The binder covers a mostly helical surface of a phBC6A51-type homeodomain-containing protein from the Microgenomates group. A long target helix rich in aromatic and aliphatic side chains runs through the site, with a short loop and a lysine at one edge and further helices alongside. The binder, a 72-residue minibinder, meets this surface with its second and third helices and the loop that joins them.

Target sequence: MSNPMGRPQISISAKDLLFRKLEPYLNAGFSLRKACREAKANRAWVYTLIQRDDTFADQITRAKQYLEVYFITFIAHLVSGYSFRILRGEQIKTEELDFLKWYAVHANHMSEEFGRRINPVPAIDPEMEIRKFKRIMAECKENPN

Starting binder: MPSFKSLSDAAKYFAEEKKKGKSKEDLKDELRIALFSFLNSKMQEAIENGKPLSLDADDLKHLPDFFDLIFS

Folding the sequences together gives this model.
């Protein structure tokens, strides 16, 4: 009797394989329609799964938001660094201070969009993000047309 | 996929491709990819140099414009 979900038999369901095909394009910011076209995925099946499978729908949503979350995280790292220098009494450049002022104006919007995680320095593993980005770019290059 | 050393260069590319008639959807896709590439390159520089993440003044000036593009 087959086990399409594959636990713990290290088998991968068809929907997991489908998501893995879509993920790099969604992470890169492609619309779902364009990601399906580039990944050569059946769009009708993808939309059906989104309606019927809450886990798959959540995976798609999170993948679509990856770049936005990464960008917010990058900004938080900048702000933390500059803020730490100010607290130590170090001089910062006018452009760095202007950026901090811009961030202060927009902090509530960022918090509302991505929950209440703006204030902690986000836990990004830079080595993992670089490897993931290189993989995404290689997959996009493999399918240039 | 173009790779940019600065956000100023990315903004110039975006403006030029818009003049060539590239669709708004394609411009956004390319710009998001270019932004992601730029952010990763800066993160890699910080790791390799063992220094806190920082951006040049020109990049800092452009970063709010890219935030608006991503979240609009």
């Amino acid at each position: 009797m087959s086990n399409p979900m594959g636990r713990p038999q290290i088998s991968i369901s068809a929907k997991d394989l489908l998501f893995r095909k879509l993920e790099p394009y969604l992470n890169a910011g492609f619309s779902l329609r364009k990601a399906c076209r580039e990944a050569k995925a059946n769009r009708a099946w993808v939309y059906t799964l989104i309606q019927r499978d809450d886990t798959f729908a959540d995976q798609i949503t999170r993948a679509k938001q990856y770049l936005e979350v990464y960008f917010i995280t990058f900004i938080a790292h900048l702000v933390s660094g500059y803020s730490f220098r100010i607290l130590r009494g170090e001089q910062i450049k006018t452009e760095e201070l202007d950026f901090l002022k811009w961030y202060a104006v927009h902090a509530n919007h960022m918090s509302e969009e991505f929950g209440r995680r703006i204030n902690p320095v986000p836990a990004i593993d830079p080595e993992m993000e670089i490897r993931k980005f290189k993989r995404i770019m290689a997959e996009c290059k493999e399918n240039p047309n | 996929m173009p790779s940019f050393k600065s956000l100023s260069d990315a903004a110039k590319y975006f403006a030029e491709e818009k003049k060539k008639g590239k669709s708004k959807e394609d411009l956004k896709d390319e710009l998001r990819i270019a932004l992601f590439s730029f952010l990763n390159s800066k993160m890699q520089e910080a790791i390799e140099n063992g220094k806190p993440l920082s951006l040049d003044a020109d990049d800092l000036k452009h970063l709010p414009d890219f935030f608006d593009l991503i979240f609009s």

All structures here are computer models, and their effects on binding are predicted, not measured. Each variant is made from the best design so far, the incumbent, and compared with it. Mutations always refer to the binder.

The first variant, D29N in helix 2, is expected to make little difference. The aspartate lies against target F30 and forms a salt bridge with target K34, whereas the neutral amide only grazes target G29 and K34. Binder R32 meanwhile gains a salt bridge to target E68, which may offset the loss. The starting design remains the incumbent.

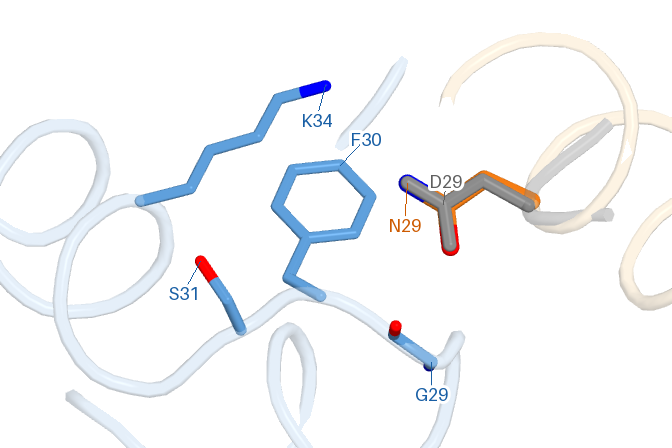
D29N beside target G29, F30, S31 and K34, with the old side chain in gray, the new one in orange and target residues in blue. Dashes in these pictures mark polar contacts in a single prediction; the discussion ignores those that don't recur across predictions.

L55G, in the connecting loop, is expected to hurt. Glycine keeps the backbone hydrogen bond to target Y82 but has no side chain to replace leucine's contacts with target F74 and L78. Neighboring binder S54 also loses its hydrogen bond to Y82. The loop probably needs the leucine both to cover this hydrophobic patch and to limit its own flexibility.

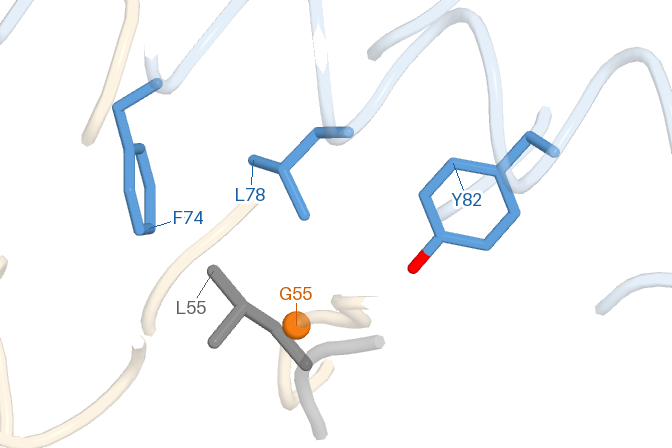
L55G with target F74, L78 and Y82.

With S37M in helix 2, predicted binding stays about level. Serine touches target F133, and the longer methionine reaches target M137 as well. Nonpolar contacts elsewhere shift in both directions, so the extra reach brings no evident net benefit, and the mutation is not kept.

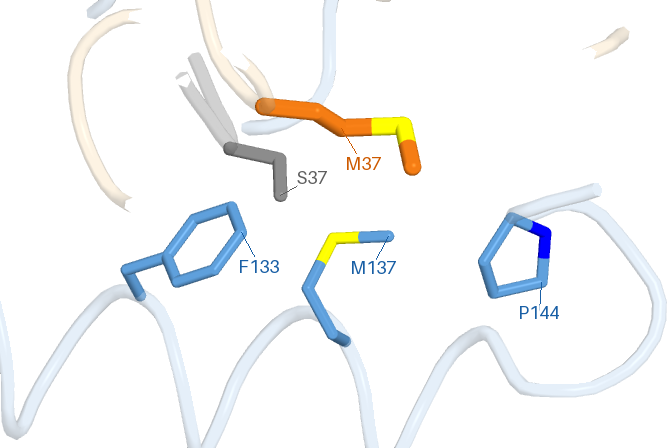
S37M with target F133, M137 and P144.

F71L, near the end of helix 3, is expected to help. The phenylalanine touches target E68, I72 and F114, while the smaller leucine retains only E68. Nearby, binder F67 exchanges target M110 for I75, and binder M43 picks up target Y70. The contacts at the mutated position do not explain the gain, though the surrounding side chains may settle more comfortably. This variant becomes the incumbent.

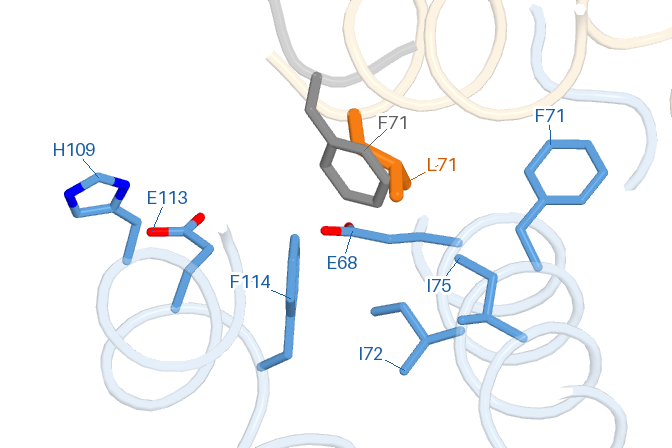
F71L among target E68, F71, I72 and F114.

Next comes L35I in helix 2, which is expected to hurt. Leucine rests against the ring of target F71, but isoleucine hardly reaches it, and binder L39 and M43 both lose contact with target Y70. Since the two side chains are the same size, shape is the likely cause: isoleucine branches right next to the backbone and suits a helix less well.

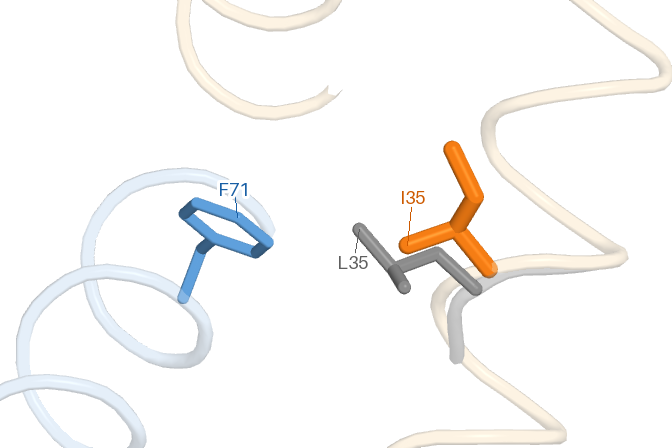
L35I next to target F71.

L35V is also expected to hurt. Valine does keep the contact with target F71, although binder M43 again loses target Y70. Merely touching the ring is therefore not enough. Both substitutes branch at the beta carbon, which suggests that this helical position prefers leucine's more distant branch point.

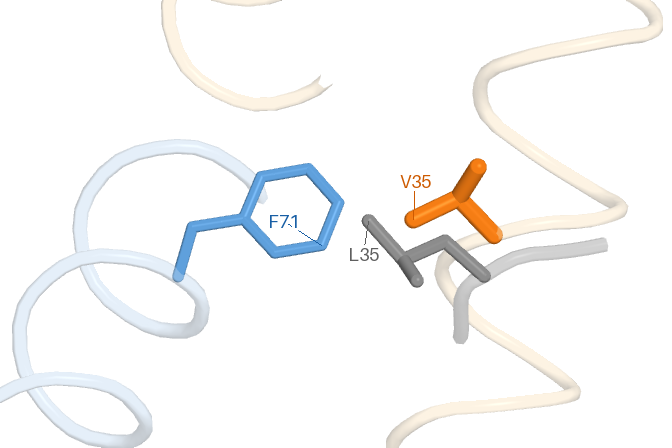
L35V next to target F71.

The pair D29E/L39M, both in helix 2, is expected to help. In the incumbent, D29 touches only target F30. Glutamate, one carbon longer, adds a salt bridge to target K34 and hydrogen bonds to both the side chain and backbone of target S31. Methionine at 39 lies against target Y70, F71 and F74, just as leucine does. Binder R32 also gains a hydrogen bond to the backbone of target K64 and a salt bridge to target E68.

The new polar network is an appealing explanation, but neither mutation is tested alone, so the credit stays with the pair. Both join L71 in the new incumbent.

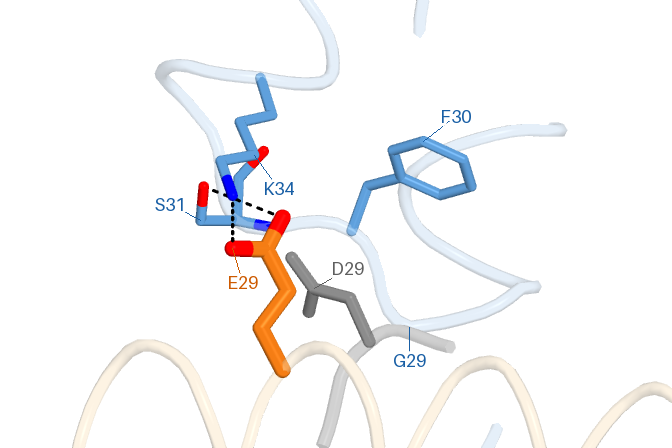
D29E with target G29, F30, S31 and K34.

M39W/L71Y is expected to hurt badly. Tryptophan meets the same target rings as methionine, Y70, F71 and F74, while binder K42 loses F74 and binder M43 loses Y70. At position 71, tyrosine keeps target E68 but trades target F71 and I72 for F114. A rigid indole may crowd the aromatic cluster, or the tyrosine hydroxyl may be poorly accommodated; this variant cannot separate the two.

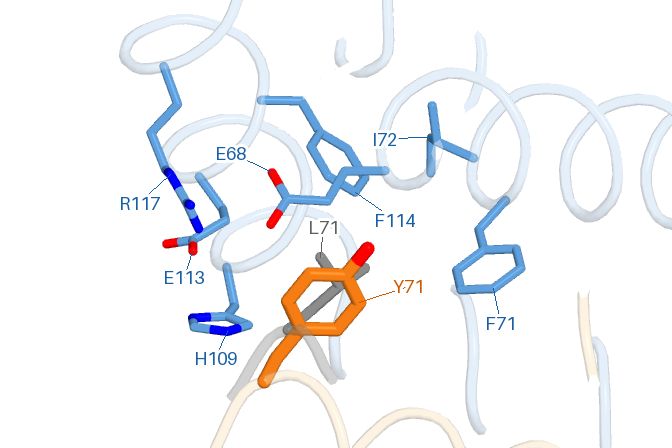
L71Y with target E68, F71, I72 and F114.

For E29L/L55Y, the expectation is that the mutations hurt. Leucine at 29 touches only target G29 and can form neither glutamate's hydrogen bonds to target S31 nor its salt bridge to target K34. In the loop, tyrosine merely brushes target F74 and K93, giving up the contact with target L78 and the backbone hydrogen bond to target Y82. Two separate parts of the interface are disturbed, and either could account for the result.

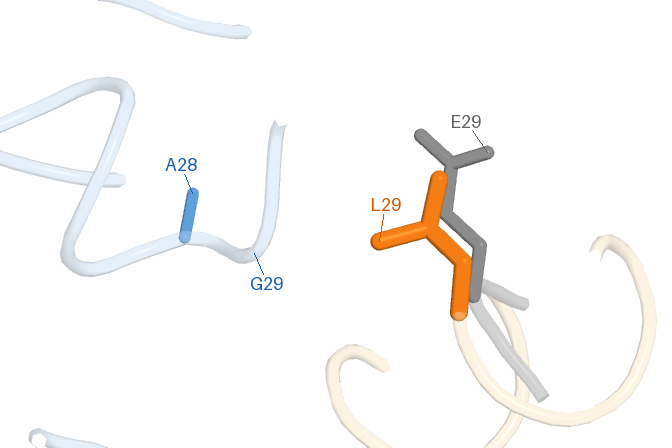
E29L near target A28 and G29, with the old binder superimposed on the new pose.

Shortening a helix 2 side chain with M43V is expected to hurt. Methionine spans target Y70 and F74; valine keeps F74 and touches target I130, but leaves Y70. Farther along the interface, binder R32 loses its hydrogen bond to the target backbone. A long, flexible side chain probably fits beside these rings better than a short, branched one.

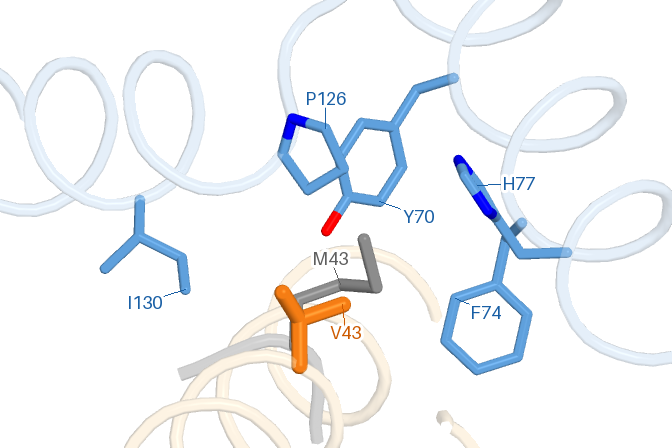
M43V with target Y70, F74 and I130.

A57Y, early in helix 3, is expected neither to help nor to hurt appreciably. Alanine and tyrosine both touch only target E95, so the large ring finds no new partner, and binder S54 loses its hydrogen bond to target Y82. The position seems to have room for bulk without rewarding it. Alanine stays.

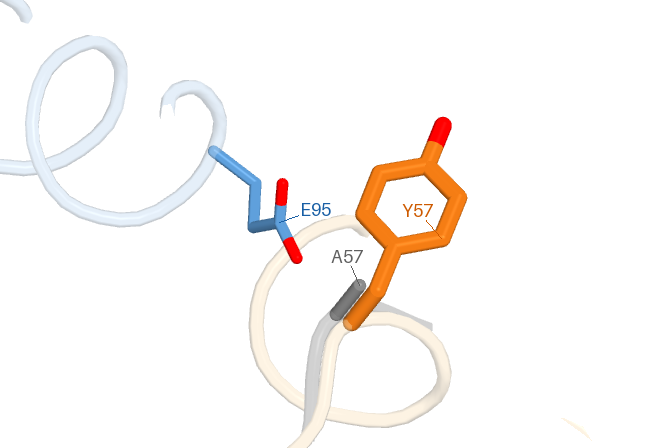
A57Y beside target E95.

Two tyrosines, introduced as F36Y/L53Y, are expected to hurt. At 36 in helix 2, the ring still meets target A28, L67 and Y70 but loses target Y66. At 53 in the loop, tyrosine touches target H77 in place of leucine's partners, F74 and L78. Binder R32 also loses its hydrogen bond and salt bridge. Both sites are largely nonpolar and may have little use for a hydroxyl, though the cost cannot be assigned to either one.

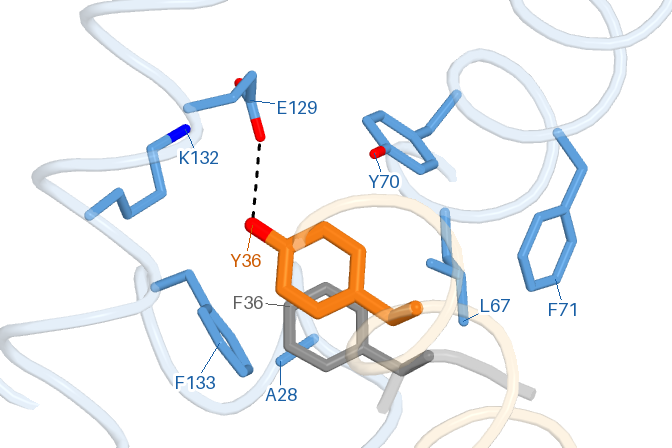
F36Y with target A28, L67, Y70 and F133.

M1H/R32P is expected to hurt. At the binder's N-terminus, histidine touches target C140, where methionine has no consistent partner. Proline at 32 stays against target G29 and L67 but gives up arginine's hydrogen bond to the backbone of target K64 and its salt bridge to target E68. Proline also lacks the backbone NH used in helical hydrogen bonding. That makes R32P the likelier cause, although it is not isolated here.

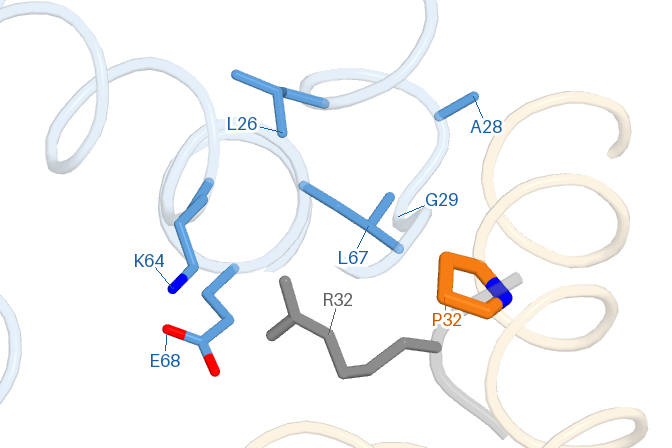
R32P with target G29, K64, L67 and E68.

Removing a single carbon with I47V, late in helix 2, is expected to hurt. Both side chains touch target I130, so the local contacts offer no clear explanation. Elsewhere, binder R32 loses its hydrogen bond to the target backbone and binder F66 loses target F71, which could reflect a small shift in how the binder sits.

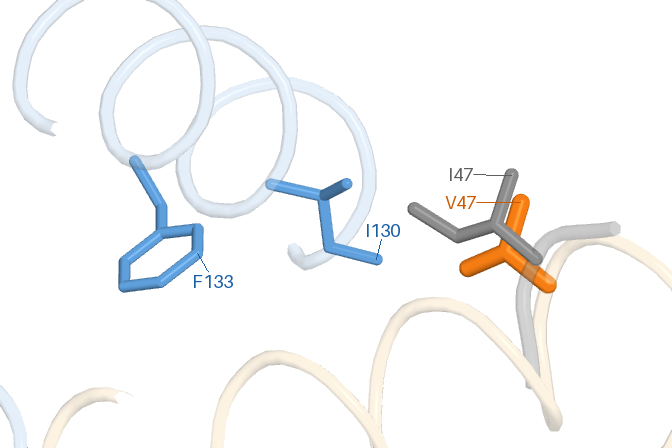
I47V with target I130 and F133.

The helix 2 pair R32F/E48R is expected to hurt. Phenylalanine preserves the contacts with target G29 and L67, but cannot make arginine's polar links to target K64 and E68. Position 48 has no lasting contact with the target as either glutamate or arginine. The loss at 32 is thus the more plausible cause, though reversing the charge at 48 could act indirectly.

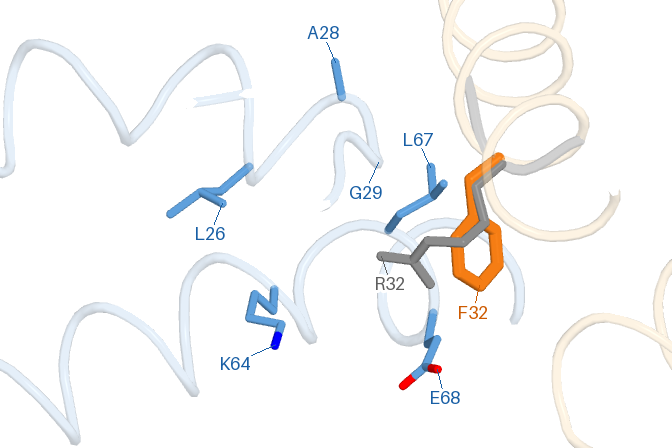
R32F with target G29, K64, L67 and E68.

L71F, which restores the starting residue, is expected to help. Leucine in the incumbent touches target E68, F71 and I72. Phenylalanine keeps these and extends to target E113 and R117, with no other contact changes noted.

The opposite swap was favored earlier, but in a binder with D29 and L39, where the ring had a partly different set of neighbors. The preference at 71 may therefore depend on how the rest of the binder is seated. This variant becomes the incumbent, carrying E29 and M39 forward with F71.

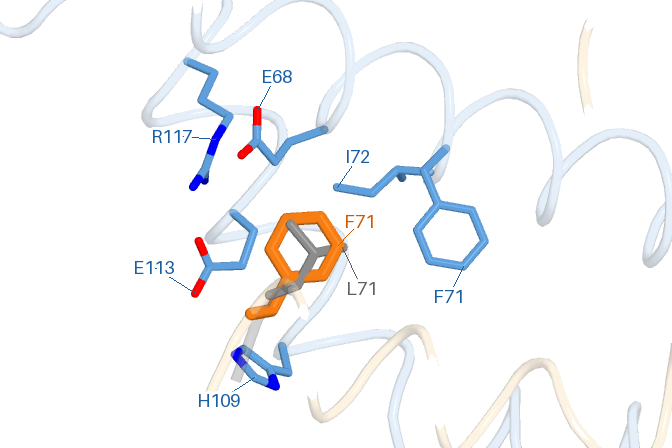
L71F with target E68, F71, I72, E113 and R117.

E29W is expected to hurt. Tryptophan lies against target K34 but makes no salt bridge, and it loses target F30 along with the hydrogen bond to the backbone of target S31. Because this mutation is made alone, it shows directly that the models prefer glutamate to a large aromatic here, probably for its polar bonds along the target loop.

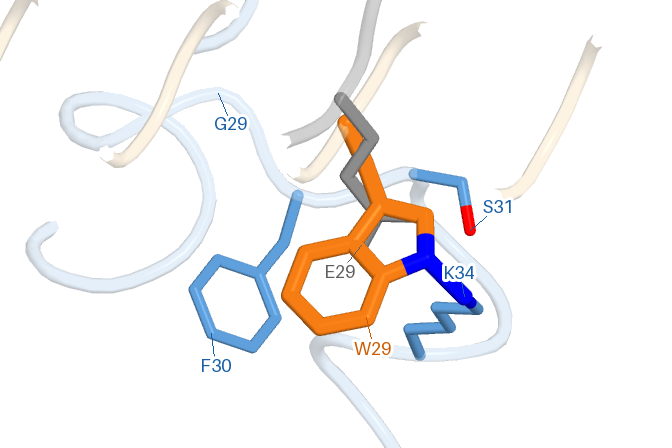
E29W with target F30, S31 and K34.

In helix 3, F66M is expected to hurt. The phenylalanine only skims target F71, and methionine makes no persistent contact with the target. Binder R32, on the other helix, loses both its hydrogen bond and its salt bridge. So little direct contact hardly explains the result; the ring may instead support the binder's own fold and keep other side chains in position.

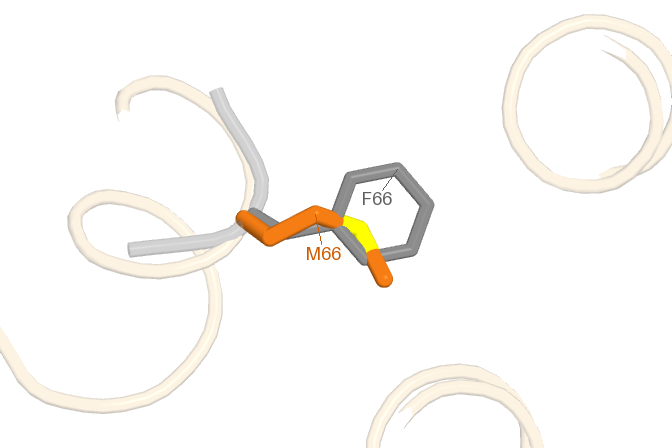
F66M with the old binder superimposed on the new pose and no target residue near enough to be drawn.

With R32W, the single mutation is expected to hurt substantially. Tryptophan touches target L67, E68 and F71, but leaves target G29 and forms neither the hydrogen bond to the backbone of target K64 nor the salt bridge to E68. Every replacement tried at 32 loses those polar links, and every variant carrying one fares worse. The indole's bulk may add to the penalty here.

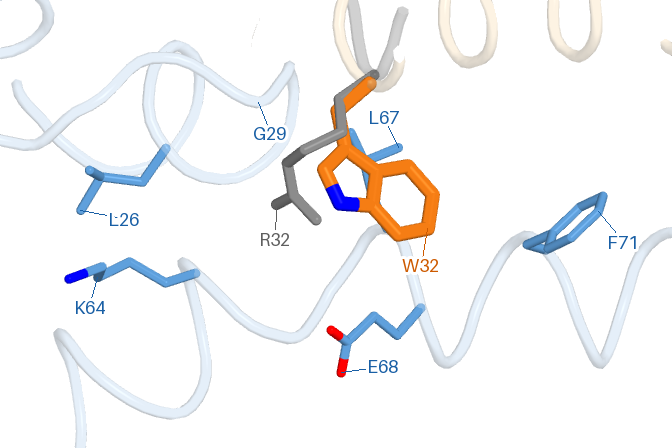
R32W with target G29, K64, L67, E68 and F71.

The best design overall is the incumbent produced by L71F. It differs from the start only by D29E/L39M, position 71 having returned to phenylalanine. It is predicted to bind far better than the starting design, and its interface is modelled with confidence.

Final binder: MPSFKSLSDAAKYFAEEKKKGKSKEDLKEELRIALFSFMNSKMQEAIENGKPLSLDADDLKHLPDFFDLIFS

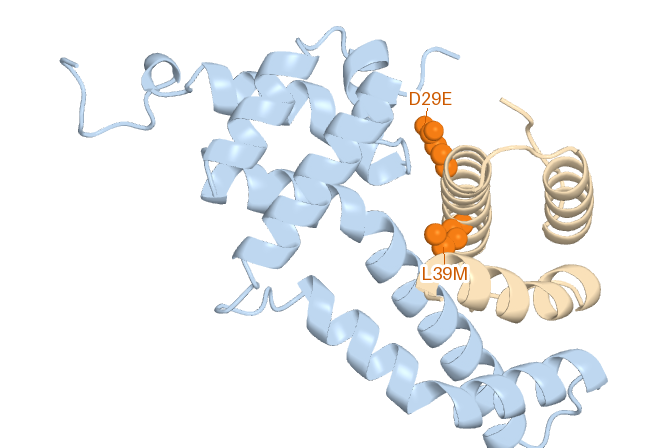
The final complex, with the target in pale blue, the binder in pale orange and the side chains that differ from the start as orange spheres.

For this target, the predictions favor a closely fitted hydrophobic center with charged side chains at one edge. At that edge, binder position 29 does best as glutamate, reaching target S31 and K34. Position 32 does best as arginine, lying along target L67 while bonding to target E68 and the backbone of K64.

In the center, target Y70, F71, F74 and L78 are covered by binder L35, F36, M39 and M43 from helix 2 and by L53 and L55 from the loop. Leucine and flexible methionine suit much of this surface, and the binder's loop is further held by hydrogen bonds to target Y82. On helix 3, binder L60, L63, P64 and F67 extend the interface over target F99 and W102, although these positions are untested. Phenylalanine is favored at binder position 71 once E29 and M39 are present, and binder I47 and F66 are worth keeping despite their modest contacts.

The predictions argue against hydrophobic replacements at 29 and 32, beta-branched residues at 35 and 43, and glycine at 55. Larger aromatics at 36, 39, 53, 55 and 71 appear only in double mutants, all of them unfavorable, so they call for caution without being individually ruled out. The larger side chains tried at 37 and 57 bring no predicted benefit.